# Side-chain preferences at the interface between a minibinder and an E2 enzyme

The target is an N-terminal E2 ubiquitin-conjugating enzyme from Protostomia, and the sequence used here may represent a single domain of the protein.

Target sequence: MCKVIKKRLQKELMSLIKEPPPGVTVDAESVSQNLSQWIVNIDGVEGTLYEGEHFQLSFKFNNRYPFDSPEVVFIGPNIPIHPHIYSNGHICLSILTDDWSPALSVQSVCLSISSMLSSCREKKRPPDNTIYVKTCKKNPKETKWWYHDDSV

Its partner is a minibinder of 69 residues, which begins as: SPPPSVRDALIAIKLIRRDFDDPEVKRAASDLIDLIERENPSPSLYDRPISPEAYRRMDQLQDLADRLN

This is the structural model for those sequences.
């Protein structure tokens, strides 16, 4: 990992531990040992449909970060049931693809995901979940949005 | 939200000191590590939050590191 990316990720680690979004934690020791992949814990916020639930996000950074977005997926046994979260952990969130900007960060992505969960009014999978999971790429960044309402 | 733990803060500050070449950043990071270690002289204290003074100096270190990008 080049020095520029390391410096950026170290500043982001500091920001995340100083001012974490609600329910967001990271093990700084684990991140320090592998800056190219972060495991971030997301707890459901009190008063939301996800209260008392515990999730994990995997962030993977390539050699063009922060100009390329991180690969961000839910992992582990507890993948949230949400209309924008597939059962394989892939996340339909525009800032992870077309709306990514180098001004965004791990902290801002975590905040957006926590906000997306907290605004959910009904736990259900996306309507295309079964076909998406069978046909998608392993890395969600390599998957073109293949279900557009305007493309059918 | 609560300040970071001594453990997490020391890890993050030591990474900054290791990888930023600027002498001012390295000096600020070293001085802050020294403060935190003086305030927390035993590893058994590392799960406590850092002091308000250490937290303020983390902000200053962050600002310095951001300017010298």
């Amino acid at each position: 990992m080049c020095k520029v990316i390391k410096k950026r990720l170290q500043k982001e680690l500091m920001s995340l531990i100083k001012e974490p979004p609600p329910g967001v934690t990271v093990d700084a020791e684990s991140v320090s040992q592998n800056l190219s992949q972060w495991i971030v814990n997301i707890d459901g916020v009190e008063g939301t449909l996800y209260e008392g639930e515990h999730f994990q996000l995997s962030f993977k950074f390539n050699n063009r970060y922060p100009f390329d977005s991180p690969e961000v997926v839910f992992i582990g046994p507890n993948i949230p049931i949400h209309p924008h979260i597939y059962s394989n952990g892939h996340i339909c969130l525009s800032i992870l693809t077309d709306d990514w900007s180098p001004a965004l960060s791990v902290q801002s992505v975590c905040l957006s995901i926590s906000s997306m969960l907290s605004s959910c009014r009904e736990k259900k999978r996306p309507p295309d979940n079964t076909i998406y999971v069978k046909t998608c790429k392993k890395n969600p960044k390599e998957t073109k949005w293949w279900y557009h309402d305007d493309s059918v | 939200s609560p300040p970071p733990s001594v453990r997490d803060a020391l890890i993050a500050i030591k990474l900054i000191r290791r990888d930023f070449d600027d002498p001012e950043v390295k000096r600020a990071a070293s001085d802050l590590i020294d403060l935190i270690e003086r305030e927390n002289p035993s590893p058994s204290l590392y799960d406590r939050p850092i002091s308000p003074e250490a937290y303020r100096r983390m902000d200053q270190l962050q600002d310095l590191a951001d300017r010298l990008n």

The site on the target is largely helical. One stretch presents K6, K7, Q10, K11, L13, M14, S15, I17 and K18, and another presents A28, E29 and S32, with the loop residues E19 and V26 between them. The binder meets this surface with helices 1 and 3 and nearby loops.

All structures and outcomes described here are computed, and none has been measured at the bench. Each design makes one or two swaps in the parent sequence, meaning the best sequence so far, and is compared with it.

## Helix 1 and the N-terminal loop

The first design swaps I to V at position 13, and predicted binding is essentially unchanged. Either side chain in this helix 1 position only grazes target M14, so the missing carbon probably matters little. A salt bridge from binder D66 to target K11 disappears without evident cost. The parent sequence is retained.

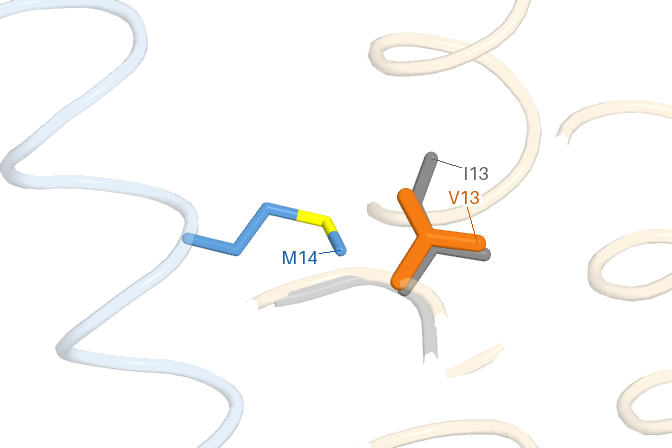
I to V at position 13 beside target M14, with the old side chain in gray, the new one in orange and the target in blue. Throughout, dashed lines are the polar contacts of just the one model drawn; some don't hold up in repeat predictions, and the text doesn't count them.

Swapping P to Q at position 2 together with R to K at position 18 is expected to enhance affinity. Loop position 2 has no lasting contact before or after, and binder K18 gives up the arginine's faint contact with target Q10 and L35. Elsewhere, binder I16 and L61 settle against target M14. That packing may help, but neither swap can be credited alone. Both enter the parent sequence.

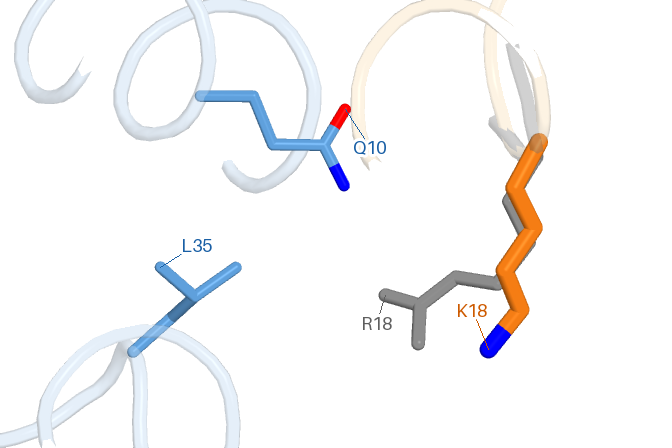
R to K at position 18, with target Q10 and L35.

## The surface around target M14 and K11

With M to Q at position 58 and Q to I at position 62, the design ranks far lower. In the parent sequence, these helix 3 residues have different roles: M58 lies against target M14, I17 and K18, while Q62 hydrogen-bonds to target S15. The variant cannot be placed reliably on the target. A polar amide on a greasy patch and the loss of a hydrogen-bonding group are both plausible causes, and neither swap is kept.

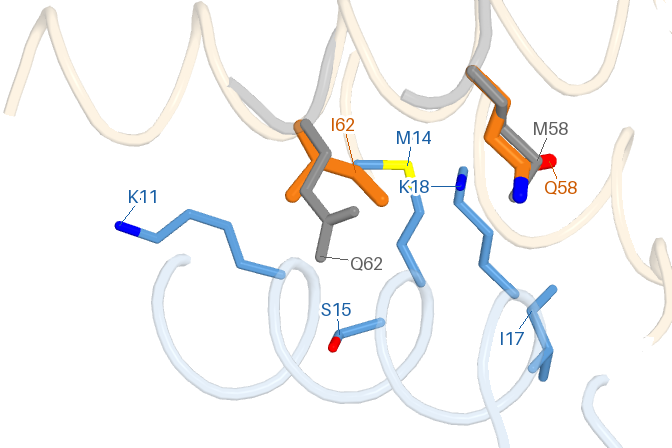
M to Q at position 58 and Q to I at position 62, overlaid on the parent pose with target K11, M14, S15, I17 and K18.

Pairing M to V at position 58 with L to F at position 61 is predicted to be harmful. The short valine hardly reaches target M14 and K18 and loses I17, whereas binder F61 rests on target M14 as the leucine did. Lost reach at position 58 is a reasonable explanation, although the pair does not isolate it. The parent sequence stands.

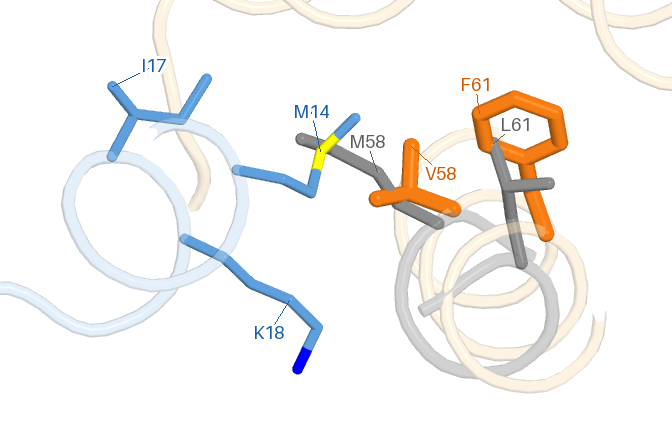
M to V at position 58 and L to F at position 61, with target M14, I17 and K18.

The next design combines A to H at position 12 with F to V at position 20, and predicted binding is sharply reduced. Binder A12, in helix 1, had touched target M14, and the loop residue F20 had lain along target K7 and K11. No dependable arrangement emerges for the variant, which is dropped. Histidine may be too large or polar, valine too small, or both.

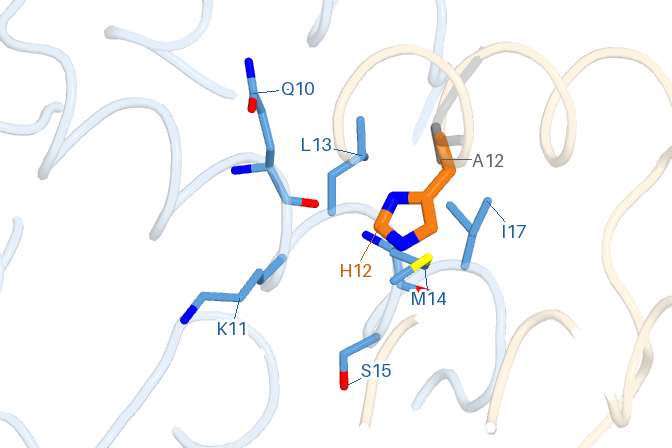
A to H at position 12, overlaid on the parent pose with target Q10, K11, L13, M14, S15 and I17.

A lone swap of M to F at position 58 is expected to reduce affinity greatly. The ring still meets target M14, I17 and K18, but binder P4, A12 and I16 lose their packing on target K18, M14 and K11, respectively. New hydrogen bonds from binder Q62 and A65 do not compensate. The rigid ring may shift how the binder sits, and methionine stays.

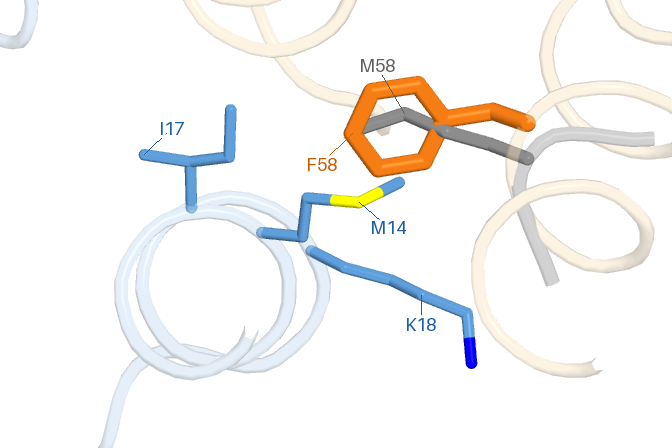
M to F at position 58, with target M14, I17 and K18.

Changing A to R at position 65 is predicted to be very harmful. The helix 3 alanine sits against target K11, and with arginine there the binder has no well-defined placement. A long, positive side chain beside a lysine probably brings both crowding and repulsion. The swap is discarded.

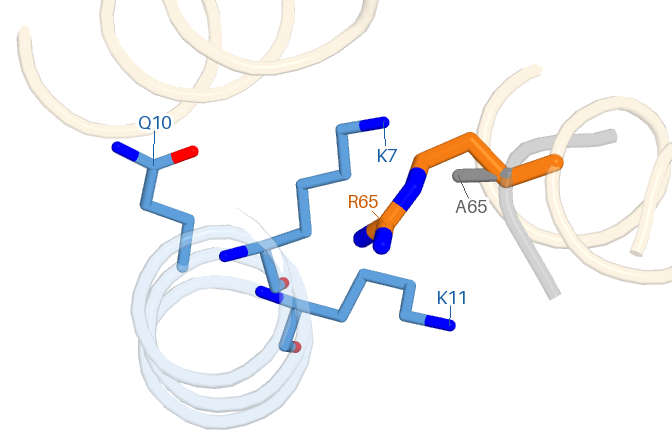
A to R at position 65, overlaid on the parent pose with target K7, Q10 and K11.

## Helix 1 and the loop that follows it

The design with A to V at position 12 ranks higher. Where alanine touched only target M14, valine reaches L13, M14 and I17. Its added methyl groups appear to fill a hydrophobic space, outweighing the packing lost by binder I16 on target Q10 and K11 and by binder L61 on target M14. V12 joins the parent sequence.

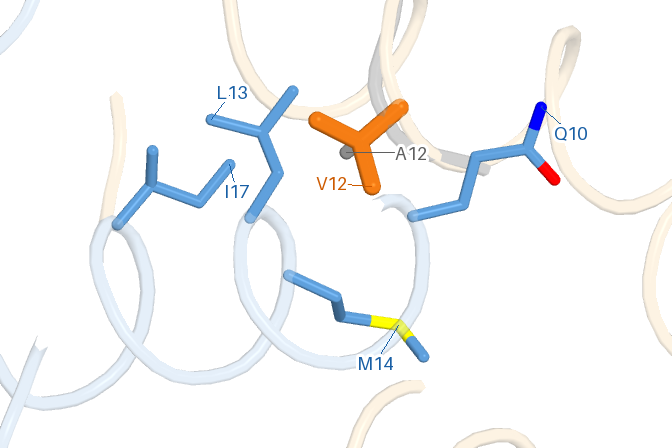
A to V at position 12, with target Q10, L13, M14 and I17.

When L to I at position 15 accompanies D to E at position 21, predicted binding is greatly reduced. Binder residue 15 keeps target S32 but trades Q10 for V31, and its helix 1 neighbours I11, I16 and D19 each lose some packing. In the loop, E21 preserves the salt bridge to target K3. Branching nearer the backbone may unsettle helix 1, but the swaps are not separated, and both are dropped.

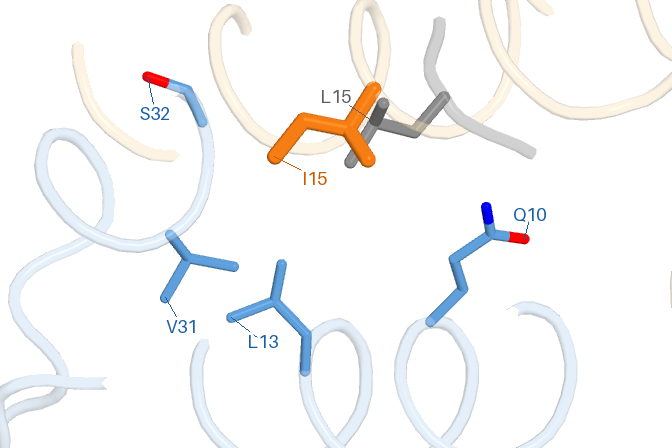
L to I at position 15, with target Q10, L13, V31 and S32.

Swapping I to E at position 11 ranks far lower. The glutamate retains contact with target A28 and E29 and even adds a hydrogen bond to S32. However, it puts a negative charge beside target E29, while binder D8 now lies near target D27. Repulsion along this acidic stretch probably outweighs the new bond, and isoleucine remains.

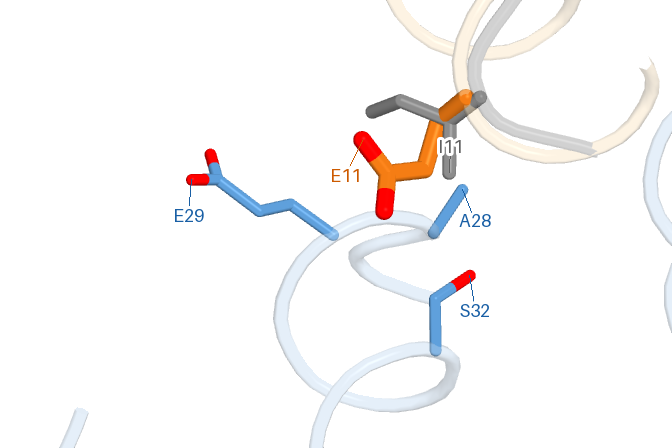
I to E at position 11, with target A28, E29 and S32.

The swap of F to Y at position 20 is expected to reduce affinity substantially. Tyrosine stays on target K7 but loses K11. Phenylalanine can lie against the hydrocarbon portions of both lysines, and an added hydroxyl may be hard to accommodate in that arrangement. The parent sequence keeps F20.

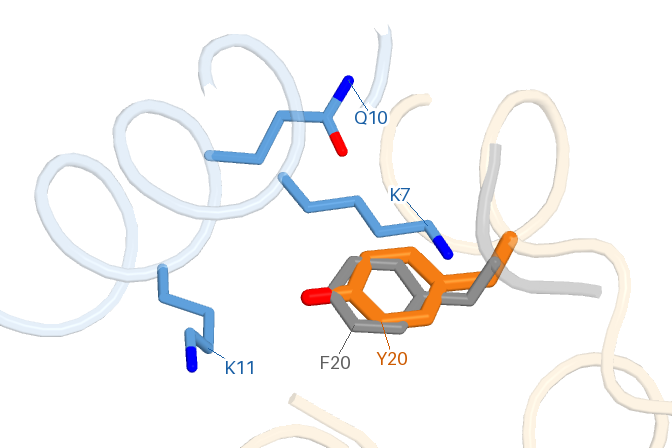
F to Y at position 20, with target K7, Q10 and K11.

Next, D to W at position 21 is predicted to be strongly harmful. The aspartate's salt bridge to target K3 gives way to a glancing contact with K7, and binder D59 and A65 also lose packing. An acid seems better suited to this lysine-rich edge than a bulky neutral ring. The swap is not carried forward.

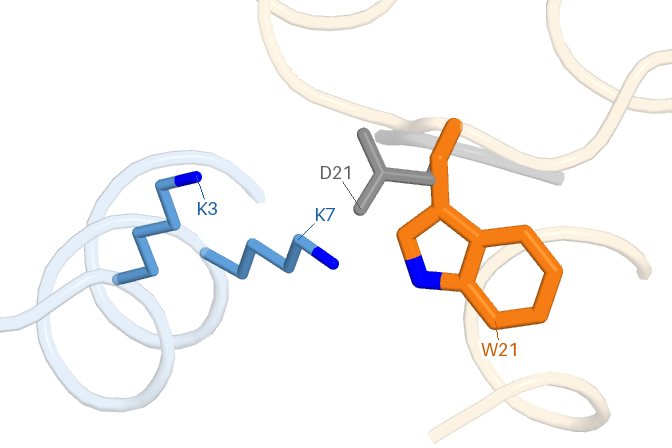
D to W at position 21, with target K3 and K7.

## The face of helix 3

With A to L at position 65, predicted binding is improved. Leucine maintains the contact with target K11, extends to M14 and gains a backbone hydrogen bond to K11. The position evidently has room for more than alanine, which suggests that arginine's difficulty lay in its charge or greater length. L65 becomes part of the parent sequence.

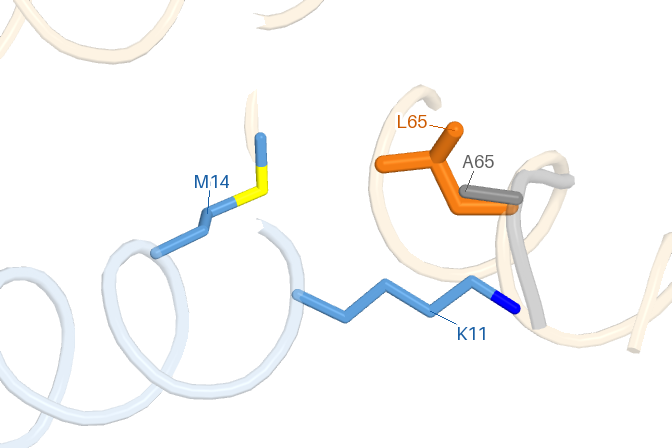
A to L at position 65, with target K11 and M14.

Tried by itself, M to V at position 58 ranks far lower. Valine contacts target M14 and K18 but falls short of I17. Taken with the phenylalanine design, this suggests that the patch needs both reach and flexibility from a hydrophobic side chain. Methionine offers both and is retained.

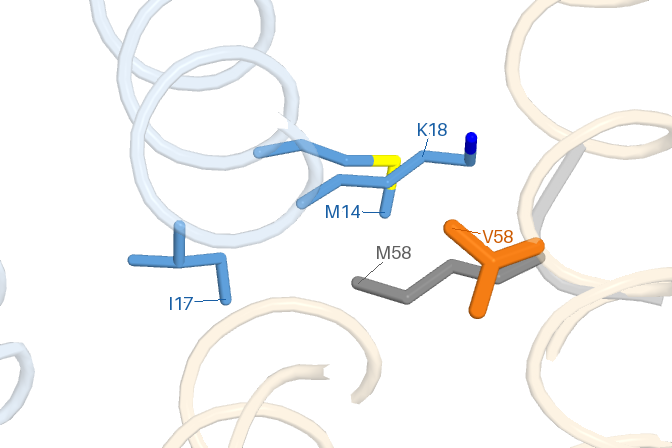
M to V at position 58, with target M14, I17 and K18.

Changing Q to E at position 62 is predicted to be harmless, though no improvement. Glutamate still rests on target M14 and exchanges the hydrogen bond to S15 for a salt bridge with target K18, while binder L65 loses its backbone hydrogen bond. The gains and losses appear to cancel, so the parent sequence keeps glutamine.

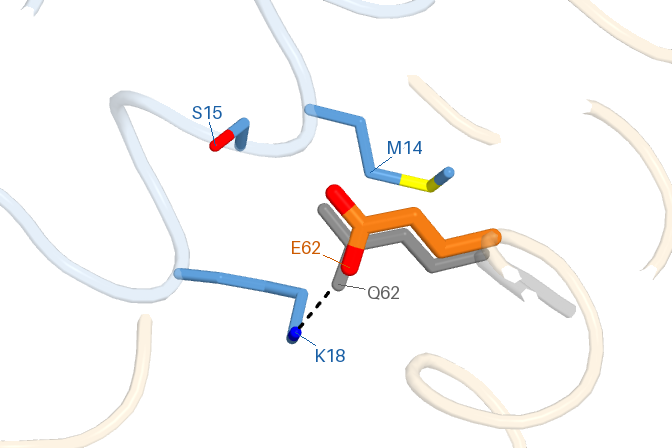
Q to E at position 62, with target M14, S15 and K18.

## The flanks of the site

After a swap of D to A at position 8, predicted binding is about the same. The helix 1 aspartate leans on target A28, whereas alanine only brushes I17 and A28. That packing apparently contributes little, and the parent sequence is left as it is.

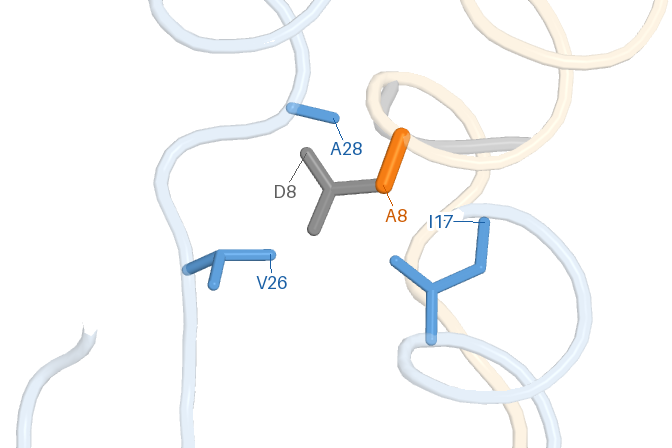
D to A at position 8, with target I17, V26 and A28.

On its own, F to V at position 20 is expected to reduce affinity. Valine leaves target K7 and K11 and scarcely reaches Q10, and binder V12, L15 and D19 each lose some packing. Binder N69 gains a backbone hydrogen bond to target K7, which does not make up the difference. The ring, which is kept, may help to seat the adjoining helix.

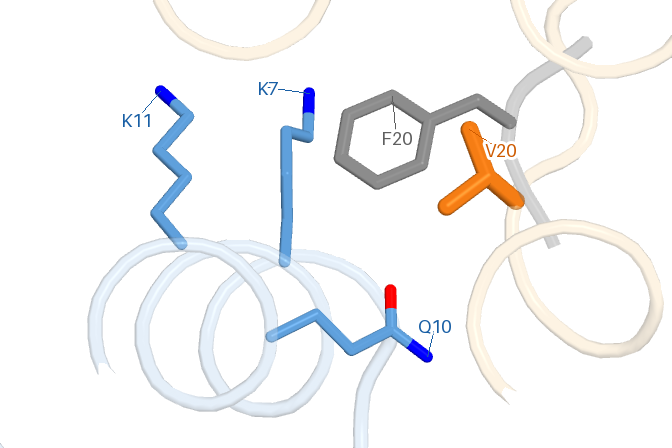
F to V at position 20, with target K7, Q10 and K11.

A design carrying L to F at position 15 and Q to Y at position 62 ranks far lower. In the parent sequence, L15 fits against target Q10 and S32, and Q62 touches target M14 and hydrogen-bonds to S15. The variant has no trustworthy placement, so contacts cannot identify the cause, although either ring could crowd the interface. Neither swap is adopted.

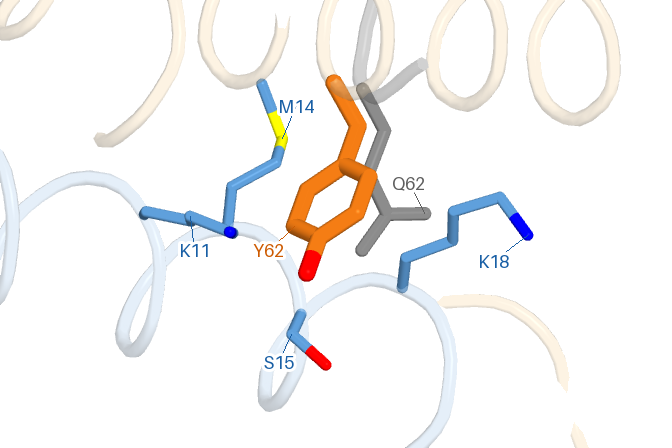
Q to Y at position 62, overlaid on the parent pose with target K11, M14, S15 and K18.

Swapping P to M at position 4 is predicted to be very harmful. Methionine touches target I17 and K18 as proline did, but binder V12 and M58 both lose I17, while binder D8 gains it. The longer side chain may displace its neighbours, or the loop may depend on proline's stiffness. Proline stays.

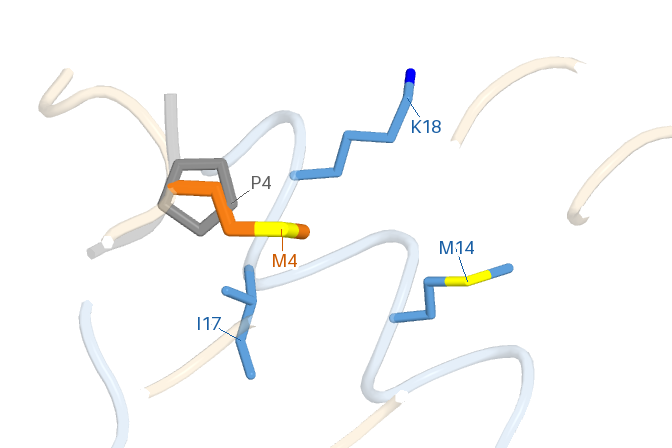
P to M at position 4, with target M14, I17 and K18.

## The interface as a whole

The best design carries P to Q at position 2, A to V at position 12, R to K at position 18 and A to L at position 65. It ranks far higher than the starting sequence, and its interface is predicted with confidence.

Final sequence: SQPPSVRDALIVIKLIRKDFDDPEVKRAASDLIDLIERENPSPSLYDRPISPEAYRRMDQLQDLLDRLN

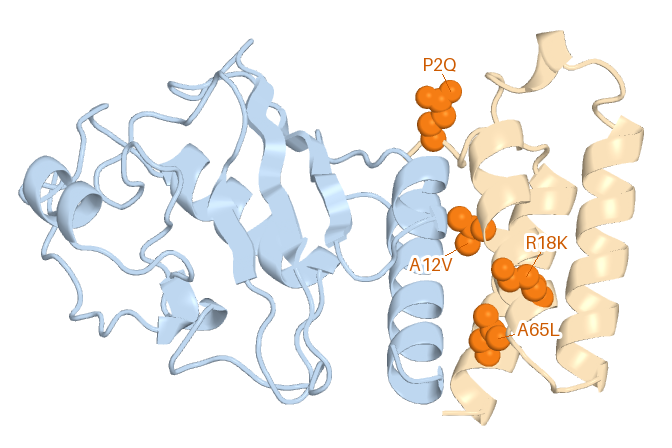
The whole final complex, with the target in pale blue, the binder in pale orange and side chains that differ from the start as orange spheres.

The predictions favor a binder that covers target L13, M14 and I17, along with the hydrocarbon portions of the neighbouring lysines, using closely fitted nonpolar side chains. On the binder, this means a compact valine at position 12, a long and flexible methionine at 58 and a leucine at 65. Proline at 4, isoleucine at 11 and phenylalanine at 20 are also preferred. Leucine at 15 appears worth keeping, although the evidence comes only from paired swaps.

Polar residues border this core. Binder D19 hydrogen-bonds to target Q10, and binder Y55 and D59 engage target K18, though none of these is varied. Binder position 62 accepts glutamine or glutamate, and positions 8 and 13 tolerate smaller residues. Aspartate is favored over tryptophan at 21, even though its salt bridge is not among the final contacts.

The predictions argue against positive charge beside target K11, negative charge beside target E29, and replacements that shorten or enlarge the well-fitted side chains at binder positions 20 and 58. They favor preserving the nonpolar fit above all, since an extra hydrogen bond does not rescue a design that disturbs it.